The starting design was a nanobody (VHH) set against the N-terminal domain-containing protein of the co-chaperone DjlA type, from Alphaproteobacteria.

Target: MTIQTPMTEQQVLIHLMLAMAAADEAISDAELSRVERLIDFLPVFENFPPEDLDIVTESFVELMSVEEGLDSLMTLLANTLPDELHETAYALAVEIAAADLTVTPEELHLLDMIRDFLKVDKLAAAAIERGARARFHKLPQ

Starting nanobody: QVQLVESGGGLVQPGRSLRLSCAASGYIFILARKAWYRQAPGKQRELVASISFRGSTDYADSVKGRFTISRDNGKNTVYLQMNSLKPEDTAVYYCNVVEPDYWGQGTQVTVSS

Predicted structure:
Amino acid sequence: MTIQTPMTEQQVLIHLMLAMAAADEAISDAELSRVERLIDFLPVFENFPPEDLDIVTESFVELMSVEEGLDSLMTLLANTLPDELHETAYALAVEIAAADLTVTPEELHLLDMIRDFLKVDKLAAAAIERGARARFHKLPQ
Amino acid sequence: QVQLVESGGGLVQPGRSLRLSCAASGYIFILARKAWYRQAPGKQRELVASISFRGSTDYADSVKGRFTISRDNGKNTVYLQMNSLKPEDTAVYYCNVVEPDYWGQGTQVTVSS
Repeated sequence: MTIQTPMTEQQVLIHLMLAMAAADEAISDAELSRVERLIDFLPVFENFPPEDLDIVTESFVELMSVEEGLDSLMTLLANTLPDELHETAYALAVEIAAADLTVTPEELHLLDMIRDFLKVDKLAAAAIERGARARFHKLPQ
Repeated sequence: QVQLVESGGGLVQPGRSLRLSCAASGYIFILARKAWYRQAPGKQRELVASISFRGSTDYADSVKGRFTISRDNGKNTVYLQMNSLKPEDTAVYYCNVVEPDYWGQGTQVTVSS
């Protein structure tokens, strides 16, 4: 048994954001910078020790190195996050996916998985997506 | 799939420098902790240096101050700058991804007059 301490809500949310950043099998500095800024900015990450980010990132690489890693991550989300954080998790995933408002098929599939595993209400999910689109809208041509 | 390709080894005189490179395949390993190990003839493989994704480093006592590990995440590549080389640095140097435990084929560094 390699797990001595269960993952925290903060750690699982960081795994989720990294999975979104890596969804199309490419990881850009822009996406990683977005992840770091969200950790610094959002209240859900208050008191997260910055030195723990290396540990969490290494845990994420290990999890995703096996074929069933994504399914394991979805299970961790569902088992670790209290209901009050399910919409927060979805919003974080949308925030990473919407960084340039060009959502790949891989990102869309992952968003669908997150919605299904966390049972995020369809109206709530649509509102979260619409809010992100509104924030990242470019000026009309 | 993971491939680790080392380069930069060779024969050099004591006091000179070499720079080793290791390019990793597999996009997820951009985020991995990477390390350099070495194995001299008749000795066990030993850690030389490691570096986390965010740049936190660890060094063997025997190389502190002389060797520097660095990484370029855009190229999924890790480097080992080896300065003030000594004959006891002669070894095969291996690139390693820490968990899952993947290794390169190694590159020979020989420090000799």

Residues are numbered sequentially along each chain, not by an antibody scheme. Every structure and binding outcome here was computed, and none was measured.

The binder's CDR1 lay across target helices and a loop. Its Y27 touched target A22, E25 and I27, while I28, F29 and L31 covered a largely nonpolar patch around target F60 and V61. Binder R33 formed a salt bridge with target E58. In CDR2, S52 hydrogen-bonded to target D54, and R54 paired with target E36. In CDR3, E99 sat near the like-charged target E62, and P100 rested on target S65.

## Step 1: P100L

With P100L in the binder, predicted binding went up. The CDR3 proline had touched only target S65, whereas leucine also reached V61, plausibly extending the nonpolar contact. Binder E99 shifted toward target E58 as well. This variant became the running best.

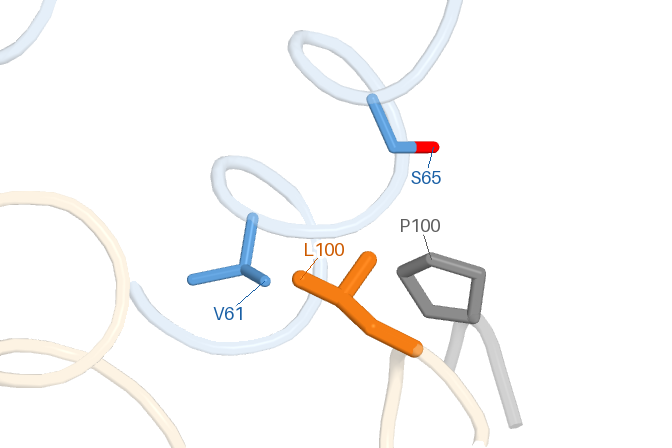
P100L beside target V61 and S65, with the old side chain gray, the new one orange and target residues blue. The close-ups each come from a single predicted structure, whose polar contacts are dashed; the text follows the consensus of the predictions, so the two can differ.

## Step 2: Y27R

Y27R against the running best gave the predicted advantage to the running best. Tyrosine had lain against target A22, E25, A26 and I27. Arginine hydrogen-bonded to the backbone of target A22, A23 and D24 but left A26 and I27. In this setting, the new bonds apparently did not repay the lost packing.

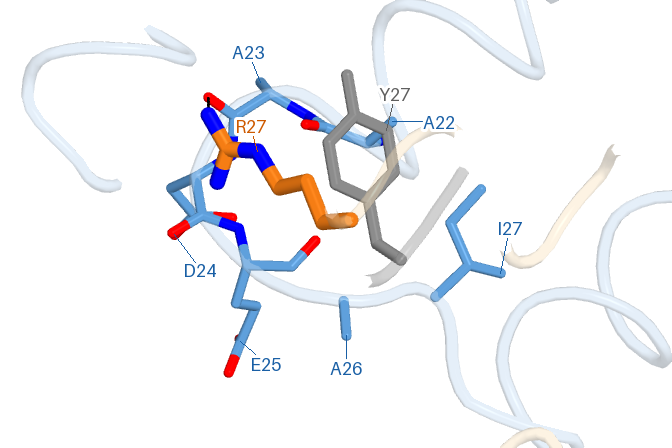
Y27R with target residues A22 through I27.

## Step 3: A32Y

The A32Y variant was modelled as a much weaker binder. The CDR1 alanine had fitted against target V61, and with tyrosine no reliable binding arrangement emerged. The ring probably needed more room than this spot offered.

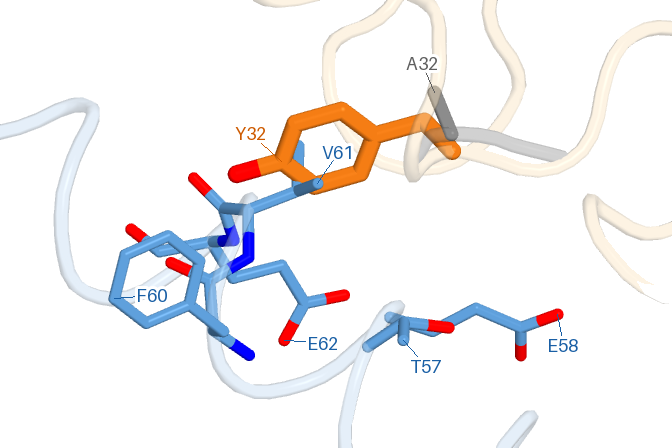
A32Y, laid onto the earlier pose, with target T57, E58, F60, V61 and E62.

## Step 4: R33H

Swapped into the running best, R33H severely impaired predicted binding. Arginine had formed a salt bridge with target E58, and the variant could not be placed with confidence. Histidine, shorter and mostly neutral, is unlikely to supply that charge pair.

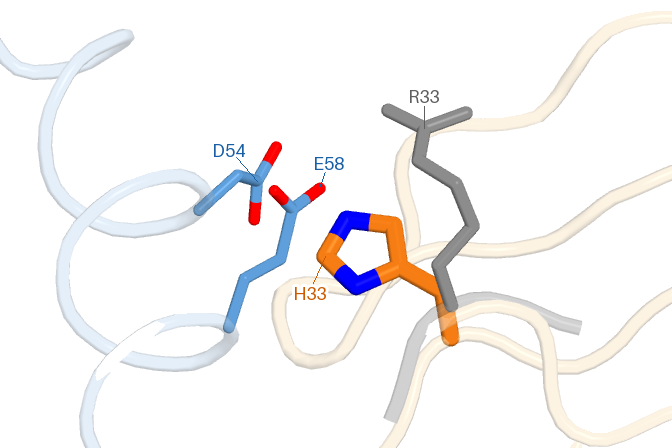
R33H with target D54 and E58.

## Step 5: A32L

Once A32L was introduced, the modelled interaction weakened sharply. Leucine kept alanine's contact with target V61 and added E58, but neighboring binder R33 lost its salt bridge to E58. Together with A32Y, this suggested that bulk at position 32 disrupts the fit around it.

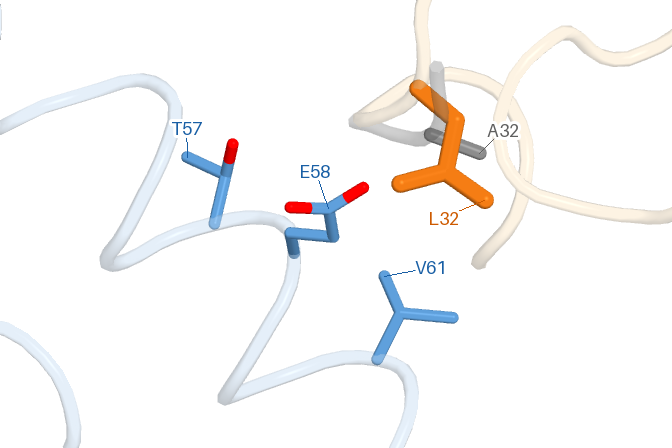
A32L with target T57, E58 and V61.

## Step 6: L100Y

With L100Y, predicted binding went down. Leucine had touched target V61 and S65, while tyrosine made no lasting contact with the target. The rigid ring seemingly could not settle where the branched side chain had.

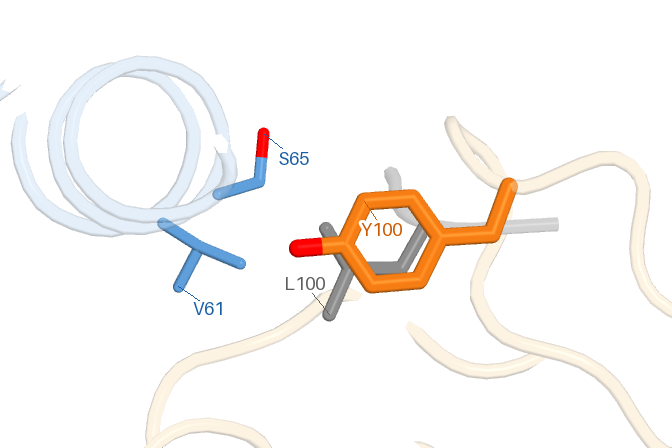
L100Y with target V61 and S65.

## Step 7: S52T and R54D

For S52T with R54D, the predicted advantage lay heavily with the running best. In CDR2, serine had hydrogen-bonded to target D54, and arginine had lain along target P50, L53 and D54. The variant found no dependable pose. An aspartate may be repelled by this acidic surface, and threonine's methyl may crowd the serine site, but the effects could not be separated.

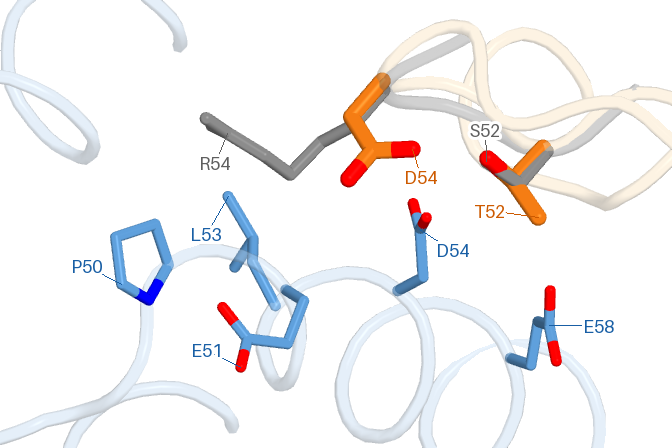
S52T and R54D, laid onto the earlier pose, with target P50, E51, L53, D54 and E58.

## Step 8: E99D

The E99D variant was modelled as a weaker binder. Glutamate had packed against target E58 and E62, despite its like charge. Aspartate lost that packing and put its negative charge close to both, which probably added repulsion. Binder L31 and F53 also slipped off target T57.

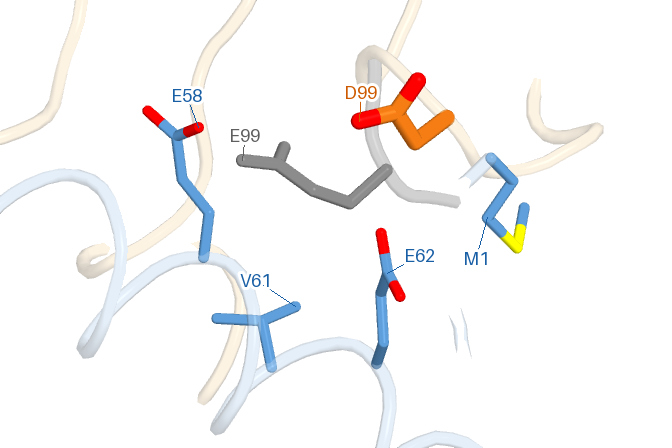
E99D with target M1, E58, V61 and E62.

## Step 9: I30F and L31T

Introduced together, I30F and L31T greatly impaired predicted binding, leaving no trustworthy model of the complex. Binder I30 had made no consistent contact, but L31 had nestled against target I27, T57 and F60. A small, polar threonine may have left that patch unfilled, though the added phenylalanine could equally have been at fault.

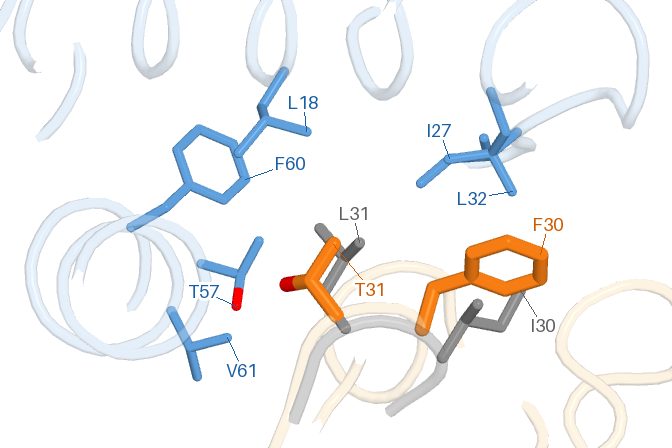
I30F and L31T with target L18, I27, L32, T57, F60 and V61.

## Step 10: R54L

Once R54L was introduced, the modelled interaction stayed about the same. Leucine gave up arginine's hydrogen bond to the backbone of target P50, but kept the contacts with L53 and D54 and added E51. Positive charge therefore seemed dispensable here. The running best retained arginine.

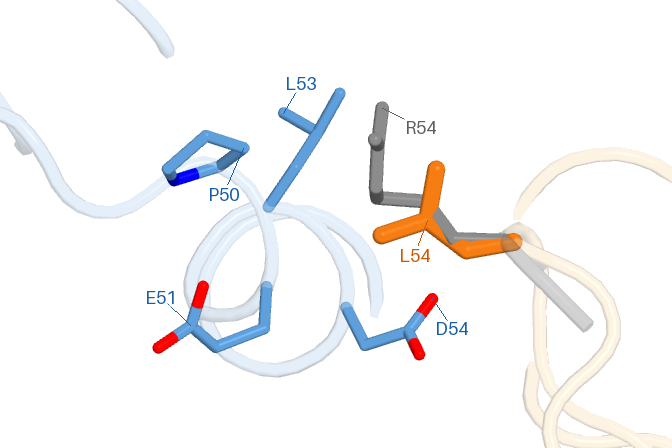
R54L with target P50, E51, L53 and D54.

## Step 11: Y27F

With Y27F, predicted binding stayed roughly put. Phenylalanine kept tyrosine's contacts with target A22, E25 and I27, trading A26 for F60. The hydroxyl apparently contributed little, and the swap was not carried forward.

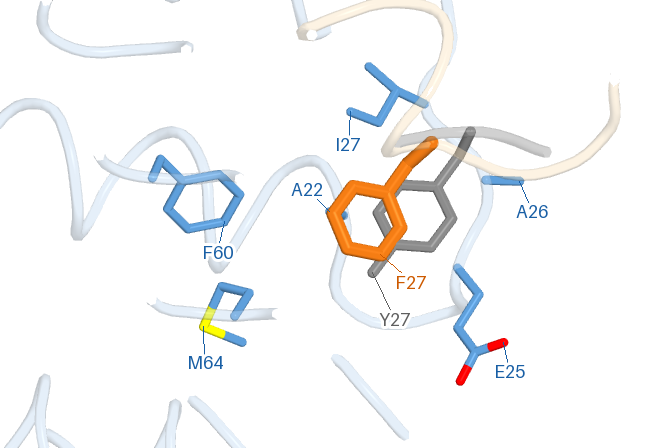
Y27F with target A22, E25, A26, I27, F60 and M64.

## Step 12: E99N

E99N against the running best gave the predicted advantage to the variant. The neutral amide removed a negative charge near target E58 and donated a hydrogen bond to E62. Asparagine is about the size of the aspartate that had fared worse, so charge and hydrogen bonding likely mattered more than length. Although binder L100 left target V61, N99 joined L100 in the new running best.

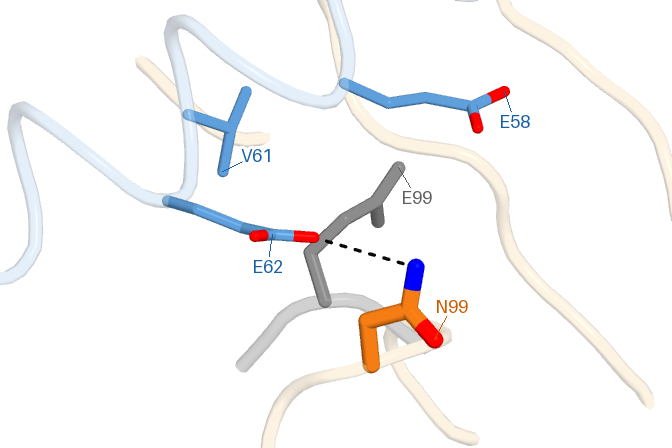
E99N with target E58, V61 and E62.

## Step 13: Y27K

The Y27K variant was modelled as about equal in binding. Lysine hydrogen-bonded to the backbone of target A22 and D24, but of tyrosine's packing partners it kept only E25. Polar gains and packing losses may have cancelled, and tyrosine stayed.

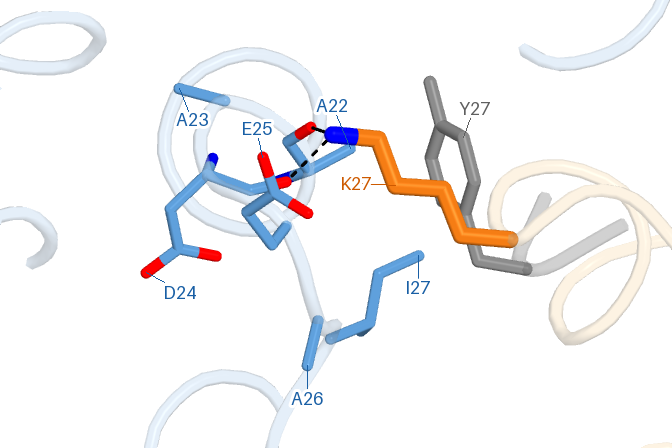
Y27K with target residues A22 through I27.

## Step 14: Y27R and L31F

Swapped in together, Y27R and L31F boosted predicted binding. Arginine hydrogen-bonded to the backbone of target A22 and D24. Unlike in step 2, it also formed a salt bridge with E25 and kept tyrosine's contact with target I27. Phenylalanine retained leucine's contacts and reached further, to target L18 and L32, plausibly filling the nonpolar patch more fully. This comparison could not divide the credit, and both swaps were carried forward.

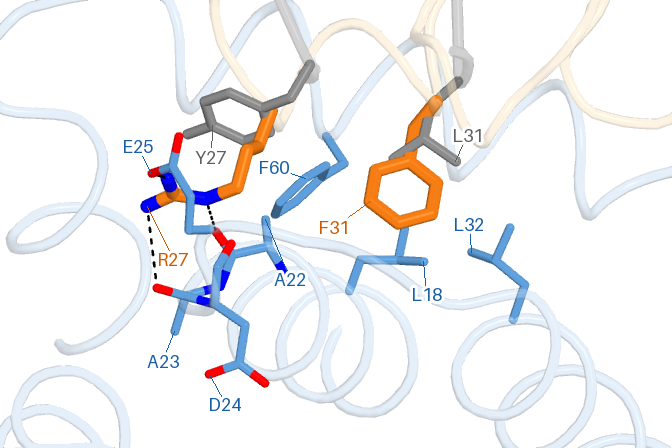
Y27R and L31F with target L18, A22, A23, D24, E25, L32 and F60.

## Step 15: I28L and F31I

Once I28L and F31I were introduced, the modelled interaction weakened greatly. Leucine at 28 touched target F60 and M64, just as isoleucine had. Isoleucine at 31 gained target V61 but lost L18, I27 and the backbone hydrogen bond to T57. The contacts pointed toward position 31, although neither swap was tested alone.

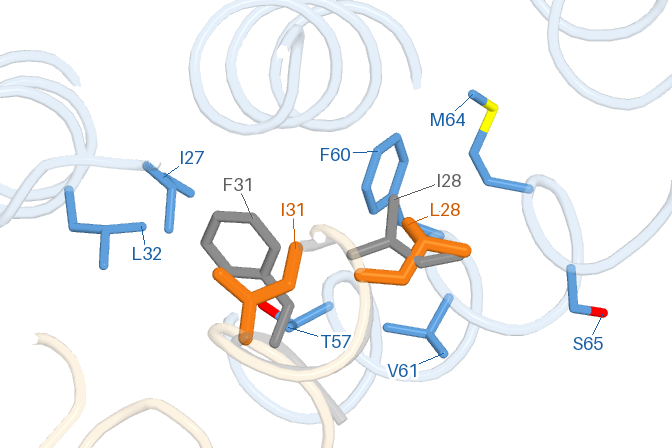
I28L and F31I with target I27, L32, T57, F60, V61, M64 and S65.

## Step 16: R33K and N99Y

With R33K and N99Y, predicted binding went down. Lysine still touched target E58 but, despite its charge, lacked arginine's salt bridge. Tyrosine lay against target M1 and E58, giving up asparagine's hydrogen bond to E62. Either polar loss could account for the decline.

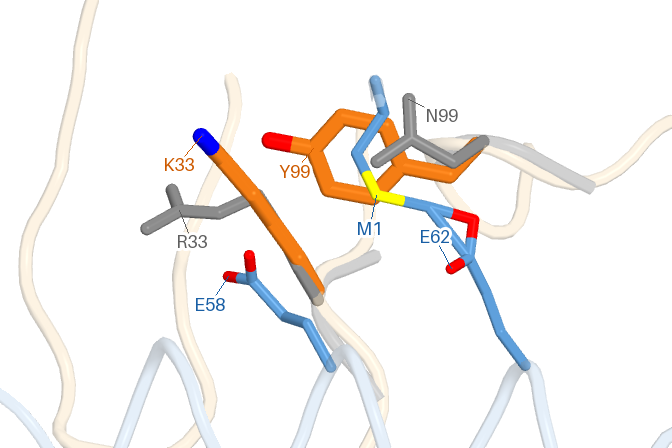
R33K and N99Y with target M1, E58 and E62.

## Step 17: R27Y

R27Y against the running best gave the predicted advantage to the running best. Tyrosine packed against target A22, E25 and I27, but lost arginine's backbone hydrogen bonds and its salt bridge with E25. Arginine was thus favored alongside binder F31 and N99, although it had been disfavored alongside L31 and E99. Its value seemed to depend on whether the surrounding fit let it pair with E25.

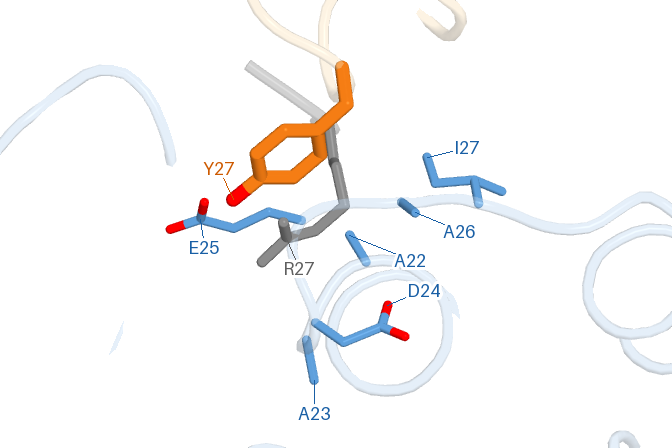
R27Y with target residues A22 through I27.

## The overall best

The best design came from step 14 and carried Y27R, L31F, E99N and P100L. It was predicted to bind far better than the start, with moderate confidence in the modelled interface.

Final nanobody: QVQLVESGGGLVQPGRSLRLSCAASGRIFIFARKAWYRQAPGKQRELVASISFRGSTDYADSVKGRFTISRDNGKNTVYLQMNSLKPEDTAVYYCNVVNLDYWGQGTQVTVSS

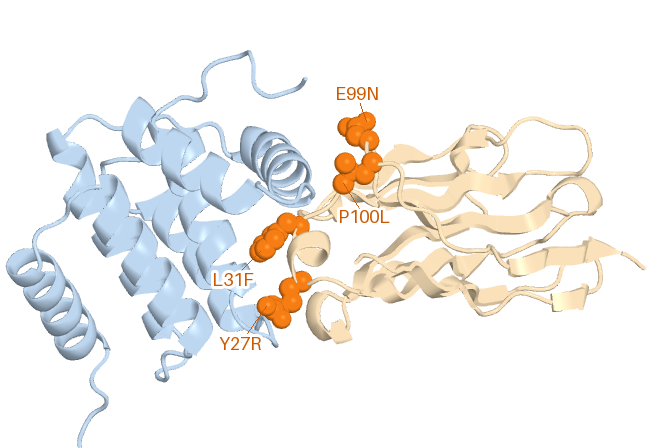
The final complex, with the target pale blue, the binder pale orange and side chains that differ from the start as orange spheres.

## What this target wants

The predictions favored a nonpolar core with polar partners for the acidic residues around it. CDR1 carried most of the interface. Binder F31 filled the patch formed by target L18, I27, L32, T57 and F60, supported by binder I28, F29 and F53. Position 32 needed to stay small against target V61.

Around that core, the models preferred arginine at binder 33 for target E58, and a neutral hydrogen-bond donor at 99 for target E62. Arginine at 27 suited the target's A22 to E25 stretch, but was favored only in the later background. Binder S52 held target D54, while position 54 accepted arginine or leucine. Leucine beat proline and tyrosine at 100, though it made no steady contact in the final model.

The predictions argued against bulk at binder 32, losing the salt bridge at 33, and negative charge at 99. Less certainly, because they were tried only in pairs, they also disfavored aspartate at 54 and small or beta-branched side chains at 31.